# A helical minibinder for 7-cyano-7-deazaguanine reductase

The target, bacterial NADPH-dependent 7-cyano-7-deazaguanine reductase: MLQFWPRSTRTITDRPRRSHSDMSTLETFPNPQPGRDYEIAIRCPEFTSVCPKTGLPDFGEIRITYVPDARCLELKSLKYYLIDFRNKGIFYEAVTNQILEDLVAACHPRRMTVVGDFSVRGGIATTVTATYPSAHPHRA

The starting binder, of 82 residues: MSEETRKILDELVKEARELIKKLETEDPREVFEEFKKLMKRYGDEMERRGIKPEDPKEVFKMLLYEYYRELLRKDEELEKRR

Structure prediction before any mutation:
């Protein structure tokens, strides 16, 4: 927690940030009811990141809903993982998708949705929803 | 850094640390809402004054660090009781 975060001084206009390997490690534990589909809903109302354009804090709520397969997310590690975004310059769209990707890689759920609810800007409130598996009806 | 900018930052730090102390006794959700309002107010004020971000940015980062450090400390205390 005392390590200085890299400053995002390069202009990467409208590009999602790449995954940061310096994030706290997500932990999991065995699903106690693998023979049943059940839904776990997690609300993280104190989410903070940094606006890449202004350097000011961005605030939001992250909501995670998933059906576990073999493993469930361990909540203490999830808390530290999410808090590590507090000093990262990342757009709303990128952070929501990054969280989905990292959580899926950690626990391999049957399905998962991550919703980022972010503060109003210019009279517009933004909600980003990212879903696993992706809705791809077919590929040629 | 200008004398005016230093005074504004000193006021921000003082107010933010008072809010962080409230984590000992108040609902963390209510404290967080006040903390968000405080950070936004000072961010808007510094933009209005045309203050460059190098000095305010480090103060904002320090205060976010202090806030989450106290939040995690309280959570760890509660976990010990379980």
């Amino acid at each position: 927690m005392l390590q200085f975060w890299p400053r995002s001084t390069r202009t990467i206009t409208d590009r999602p940030r790449r995954s940061h390997s310096d994030m706290s490690t997500l932990e999991t534990f065995p699903n106690p009811q693998p023979g049943r589909d059940y839904e776990i809903a997690i609300r993280c109302p104190e989410f903070t990141s940094v606006c890449p354009k202004t350097g000011l804090p961005d605030f939001g709520e992250i909501r995670i809903t998933y059906v576990p397969d073999a493993r469930c997310l361990e909540l203490k590690s999830l808390k530290y993982y999410l808090i590590d975004f507090r000093n990262k310059g990342i757009f709303y769209e990128a952070v929501t998708n990054q969280i989905l990707e990292d959580l899926v890689a950690a626990c391999h759920p049957r399905r998962m949705t991550v919703v980022g609810d972010f503060s109003v800007r210019g009279g517009i409130a933004t909600t980003v929803t990212a879903t696993y598996p992706s809705a791809h009806p077919h590929r040629a | 850094m200008s004398e005016e900018t230093r005074k504004i930052l000193d006021e921000l730090v003082k107010e933010a640390r008072e809010l962080i102390k409230k984590l000992e006794t108040e609902d963390p959700r209510e404290v967080f809402e006040e903390f968000k309002k405080l950070m936004k107010r000072y961010g808007d004020e510094m933009e209005r004054r045309g203050i460059k971000p190098e000095d305010p940015k480090e103060v904002f980062k320090m205060l976010l660090y202090e806030y989450y450090r106290e939040l995690l400390r309280k959570d760890e205390e509660l976990e010990k009781r379980r």

The site spanned target strands bearing Thr48, Leu56, Pro57 and Phe59, an adjacent loop bearing Glu46, and a helical surface bearing Lys76, Lys79, Tyr80, Ile83 and Arg86. The binder faced it with helices 2 and 3 and served as the current lead until a variant outscored it. All structures and effects on binding here are computed estimates, not measurements.

## Contacts along helices 2 and 3

Trial 1 changed phenylalanine 32 to lysine and leucine 72 to phenylalanine, and was inferior by the score. On helix 2, Phe32 had packed against target Glu46 and Phe59; on helix 3, Leu72 had met target Lys79, Tyr80 and Ile83. The variant could not be placed reliably. Losing one ring or crowding in another could have been responsible.

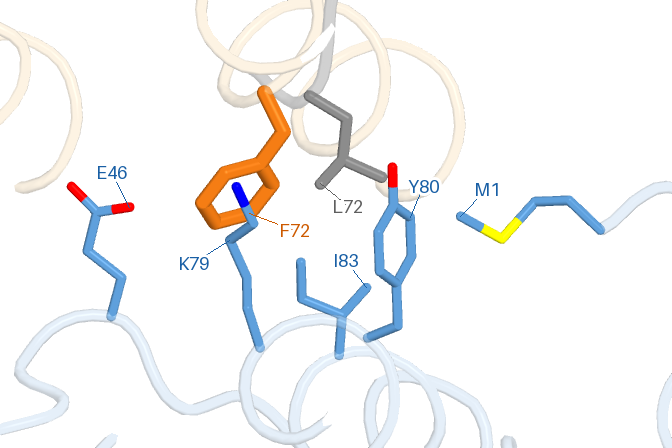
Leucine 72 to phenylalanine, overlaid on the earlier pose near target Lys79, Tyr80 and Ile83, with the old side chain gray, the new one orange and target residues blue. Dashes in these pictures mark polar contacts in a single prediction; some don't hold up in repeat predictions, and the text doesn't count them.

Trial 2, lysine 36 to leucine with tyrosine 68 to phenylalanine, was predicted to be harmful. Lys36 of helix 2 had rested on target Phe59. Tyr68 of helix 3 had hydrogen-bonded to target Thr48 and the Glu46 backbone while packing against Ile83 and Arg86. Phenylalanine lacks the hydroxyl for those bonds, which may partly explain why no dependable pose emerged.

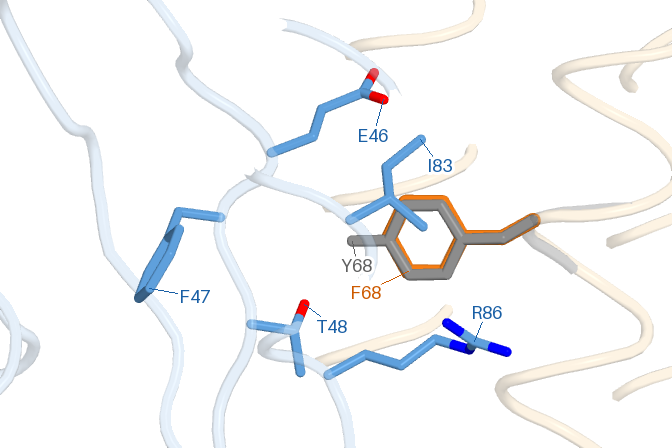
Tyrosine 68 to phenylalanine, overlaid on the earlier pose near target Glu46, Thr48, Ile83 and Arg86.

In trial 3, glutamate 58 to aspartate and leucine 64 to asparagine, both in helix 3, were together inferior by the score. Glu58 had only grazed target Arg7, whereas Leu64 had covered target Thr48 and Pro57. The new pose was uncertain, perhaps because a polar amide suited that patch poorly.

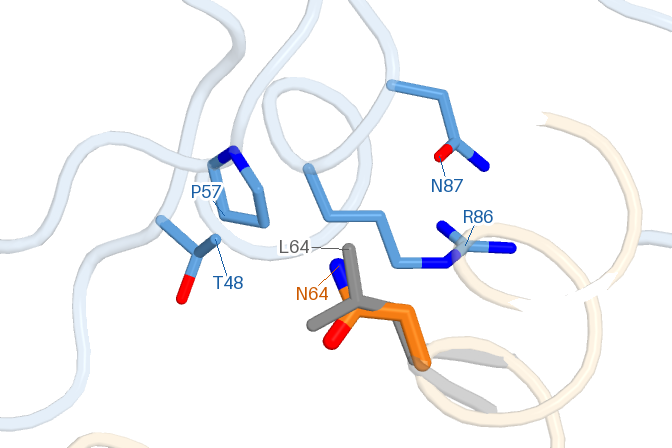
Leucine 64 to asparagine, overlaid on the earlier pose near target Thr48 and Pro57.

Trial 4 changed leucine 72 to glutamine and glutamate 79 to glutamine, a pair predicted to be harmful. It made a hydrophobic contact with the target helix polar and removed the binder's negative charge beside target Lys76. Either could have left the complex without a clear pose.

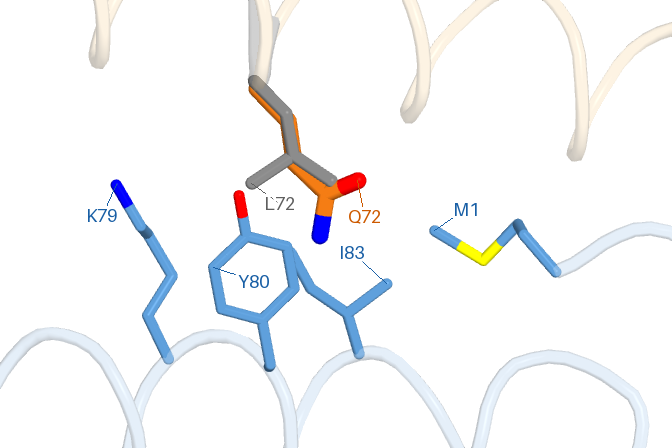
Leucine 72 to glutamine, overlaid on the earlier pose near target Lys79, Tyr80 and Ile83.

## The rim and the Phe59 surface

Trial 5 combined arginine 29 to histidine with lysine 61 to aspartate. It was superior by the score and became the current lead. Arg29 of helix 2 had brushed target Glu46, and histidine brushed Pro45 as well. Lys61 of helix 3 had packed on target Asn87; aspartate only skimmed it and Ser8.

The pose shifted, bringing binder Tyr65 and Tyr68 against target Ile12 and letting binder Lys40 hydrogen-bond to the target Val120 backbone. The benefit may have come from this reseating.

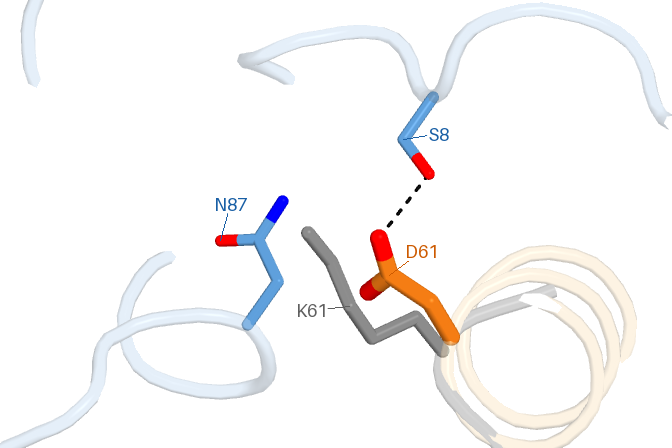
Lysine 61 to aspartate near target Ser8 and Asn87, with the old binder overlaid on the new pose.

Trial 6, lysine 40 to tyrosine with methionine 62 to arginine, was predicted to be helpful, and both changes were kept. Lys40 of helix 2 had packed on target Phe59 and bonded to the Val120 backbone. Tyrosine bonded to the Phe59 backbone instead and lay against target Phe59, Ser119 and Arg121. On helix 3, Arg62 gave up methionine's contact with target Trp5. A broad ring with a polar tip was the likelier contributor, though it was not tested alone.

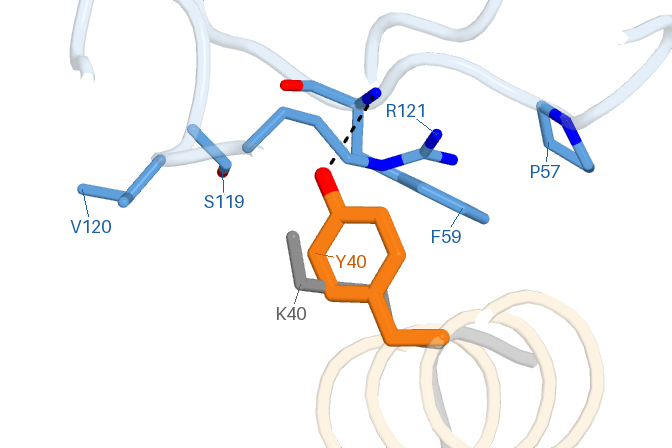
Lysine 40 to tyrosine among target Phe59, Ser119, Val120 and Arg121.

## Around Glu46 and the target helix

Trial 7 changed leucine 71 to glycine and glutamate 76 to leucine, and was far inferior by the score. Leu71 had scarcely reached target Glu46, while Glu76 had hydrogen-bonded to target Tyr80. No reliable pose remained. Leucine cannot make that bond, and glycine may also have loosened helix 3.

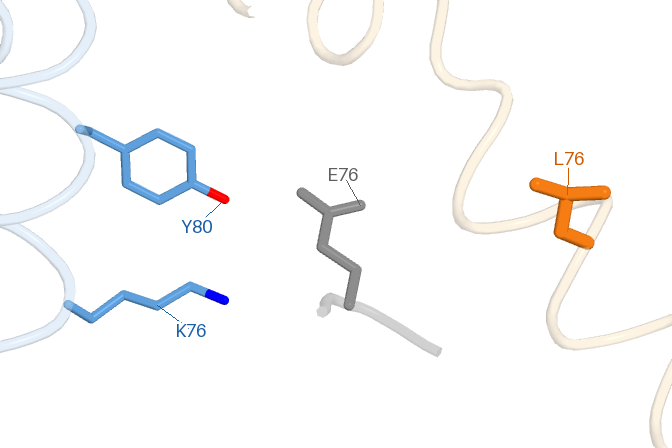
Glutamate 76 to leucine, overlaid on the earlier pose near target Lys76 and Tyr80.

In trial 8, phenylalanine 32 to tyrosine with aspartate 75 to lysine was predicted to be very harmful. Tyr32 retained the packing on target Glu46 and Phe59. On helix 3, Asp75 had formed a salt bridge with target Lys79, but lysine paired with target Glu46 instead.

Binder Glu79 lost its bridge to target Lys76, and binder Leu64 left target Thr48, although binder Asp44 gained a bridge to target Arg121. The charge reversal plausibly disturbed the fit along the lysine-bearing target helix.

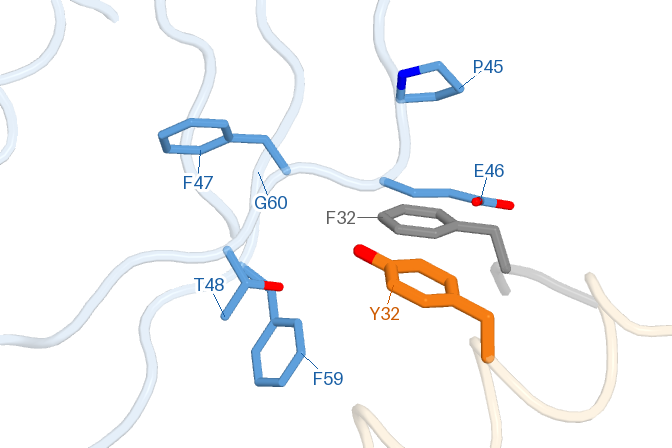
Phenylalanine 32 to tyrosine beside target Glu46 and Phe59.

Trial 9 paired lysine 36 to leucine with leucine 71 to phenylalanine and was inferior by the score. Leu36 still packed on target Phe59, and Phe71 still only grazed target Glu46. The contacts did not explain the decline.

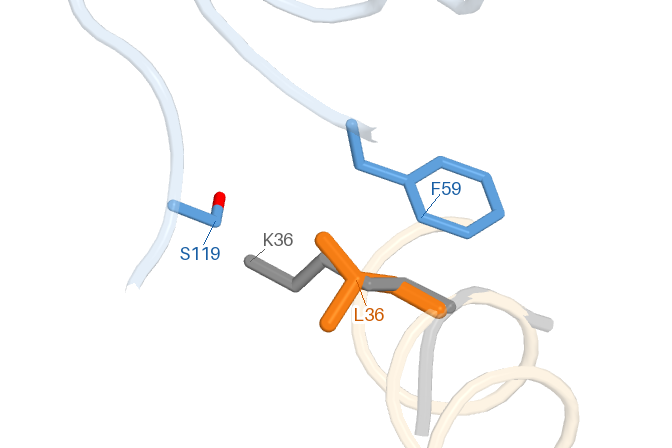
Lysine 36 to leucine beside target Phe59 and Ser119.

## The contact face of helix 3

Trial 10, leucine 64 to glycine with leucine 72 to alanine, was predicted to be harmful. Gly64 lost the packing on target Thr48 and Pro57, while Ala72 left target Lys79, Tyr80 and Ile83 and just reached Ile12. The pose moved, and binder Tyr68 lost its bond to the target Glu46 backbone. The two leucines flanking that tyrosine had probably helped to seat it.

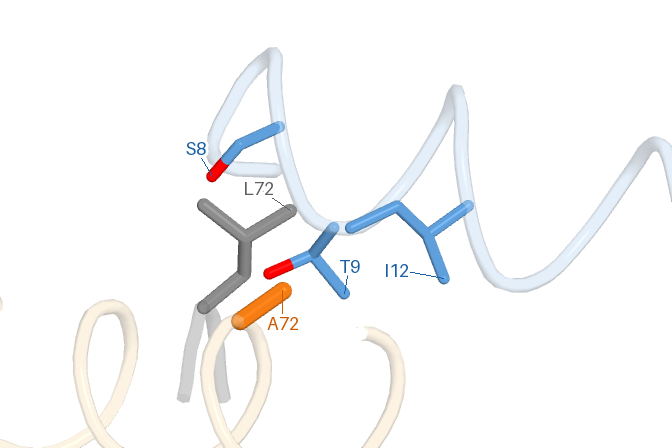
Leucine 72 to alanine near target Ser8, Thr9 and Ile12, with the old binder overlaid on the new pose.

Trial 11 changed lysine 36 to leucine and leucine 72 to proline, and was far inferior by the score. With the pose unresolved, neither the contact with target Phe59 nor those with the target helix could be confirmed. Proline lacks a backbone NH and may have distorted helix 3.

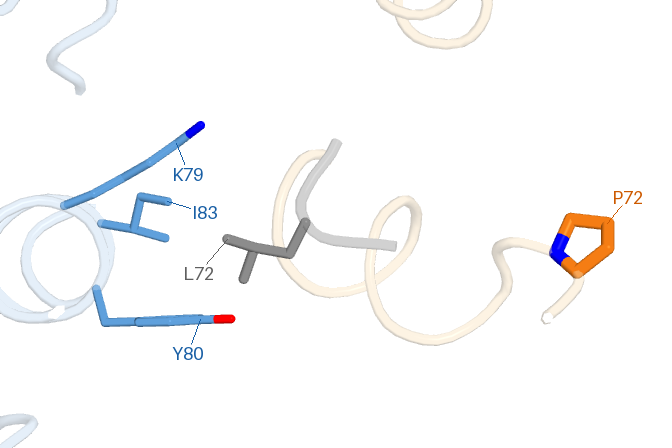
Leucine 72 to proline, overlaid on the earlier pose near target Lys79, Tyr80 and Ile83.

In trial 12, arginine 62 to methionine with leucine 64 to valine was predicted to be harmless but no improvement, so the current lead stood. Met62 grazed target Trp5, where arginine had no stable partner. Val64 kept target Pro57 and exchanged Thr48 for Arg86. Binder Glu47 and Tyr65 lost their packing on target Leu56 and Ile12, respectively. A smaller hydrophobic residue seemed sufficient at position 64.

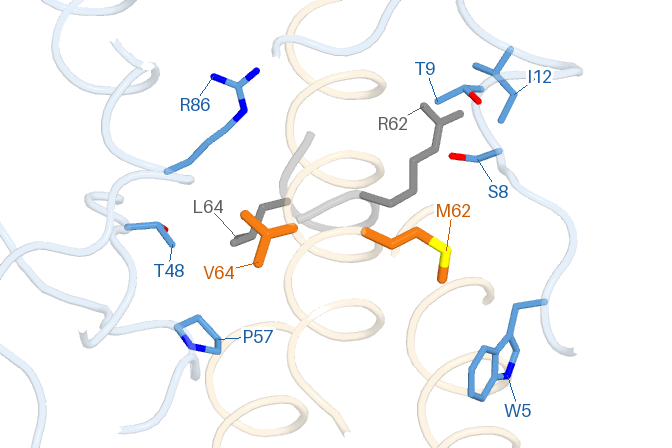
Leucine 64 to valine and arginine 62 to methionine, with target Trp5, Thr48, Pro57 and Arg86.

## Leu56, Pro57 and their surroundings

Trial 13 changed glycine 43 to methionine and glutamate 58 to proline. Superior by the score, it became the current lead. Gly43 of helix 2 had hardly met target Leu56, whereas methionine packed on Leu56, Pro57 and Arg121, apparently filling vacant space. Pro58, near the start of helix 3 where proline is more easily tolerated, brushed target Trp5; glutamate had made no lasting contact.

Binder Asp44 also gained a salt bridge to target Arg121. Binder Pro53 replaced Glu47 against target Leu56, and binder Lys57 reached target Gly55.

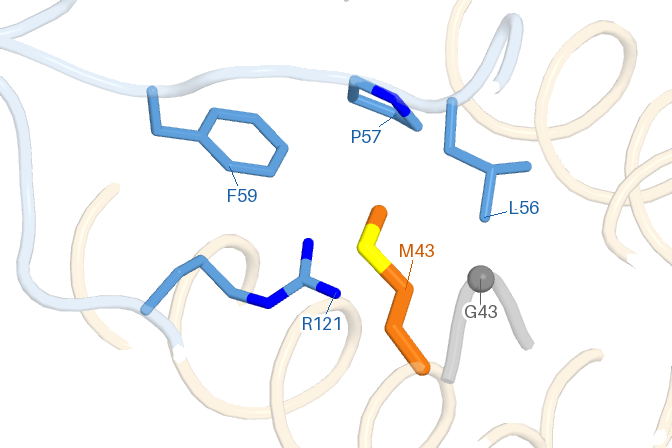
Glycine 43 to methionine among target Leu56, Pro57, Phe59 and Arg121.

Trial 14, leucine 63 to methionine with tyrosine 67 to methionine, was predicted to be strongly harmful. Neither residue at 63 held a target contact, and Met67 lost only tyrosine's faint touch on target Glu46. Binder Phe60, however, came off target Pro57. These helix 3 positions may have supported the binder's own packing, since the contacts explained little of so large a decline.

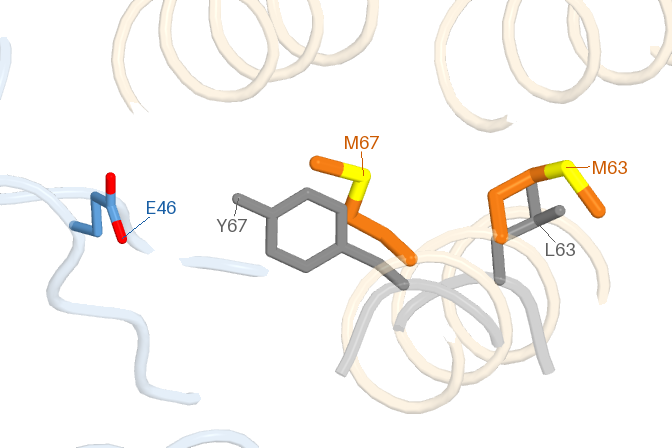
Tyrosine 67 to methionine and leucine 63 to methionine, with target Glu46.

Trial 15 combined leucine 64 to valine with leucine 72 to isoleucine, proved superior by the score, and was carried forward. In the current lead, Leu64 had touched target Thr48, Pro57 and Phe59, and Leu72 target Thr13 and Tyr80. Valine kept only Pro57, and isoleucine only Tyr80. Fewer contacts did not account for the gain, though these branched hydrophobic shapes may have fitted better.

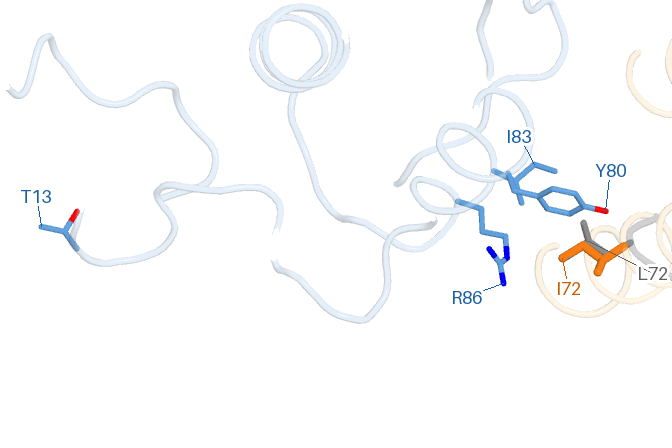
Leucine 72 to isoleucine with target Thr13, Tyr80, Ile83 and Arg86.

Trial 16 changed proline 28 to alanine and aspartate 61 to leucine. It was about level by the score and was not kept. On helix 2, alanine grazed target Glu46 as proline had. Leu61 packed on target Pro57, where aspartate had only brushed Gly55, but binder Lys57 lost its hydrogen bond to the target Gly55 backbone. The two effects may have cancelled.

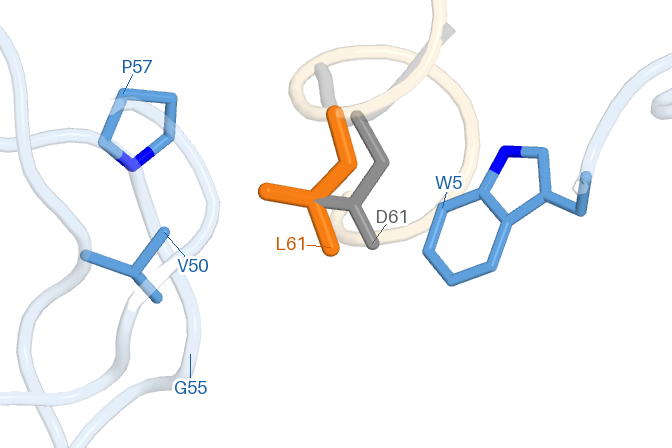
Aspartate 61 to leucine near target Gly55 and Pro57, with the old binder overlaid on the new pose.

## The interface as a whole

The best design came from trial 15 and was far superior to the start by the score, with a confidently predicted interface. It carried His29, Tyr40, Met43, Pro58, Asp61, Arg62, Val64 and Ile72.

Its sequence: MSEETRKILDELVKEARELIKKLETEDPHEVFEEFKKLMYRYMDEMERRGIKPEDPKPVFDRLVYEYYRELIRKDEELEKRR

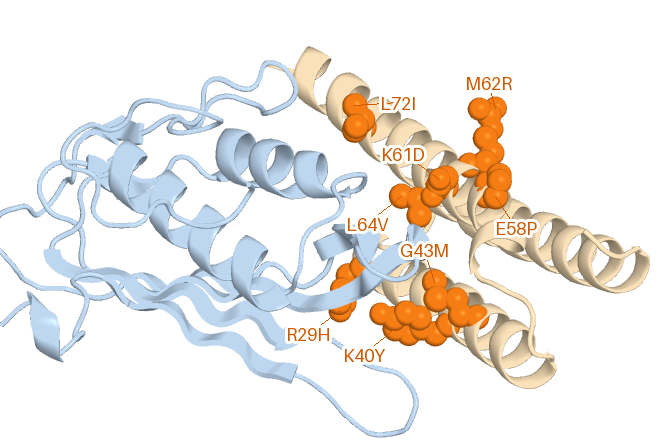
The final complex, with the target pale blue, the binder pale orange and side chains differing from the start as orange spheres.

Because changes came in pairs, single preferences remain inferences. The predictions favored broad cover of target Leu56, Pro57 and Phe59 by binder Phe32, Phe35, Met39, Tyr40, Met43, Phe60 and the hydrocarbon stem of Lys36. They favored tyrosines at 40 and 68, able both to pack and to hydrogen-bond to the target backbone, and medium-sized aliphatic residues at 64 and 72. Acidic binder residues at 44, 75 and 79 complemented target Arg121, Lys79 and Lys76, respectively.

The predictions disfavored pairs that put polar or tiny residues at 64 or 72, phenylalanine or proline at 72, or leucine at 36. The same held for pairs that removed the Tyr68 hydroxyl or the acids at 75, 76 or 79, or that replaced Leu63, Tyr67 or Leu71 despite their minimal contact with the target.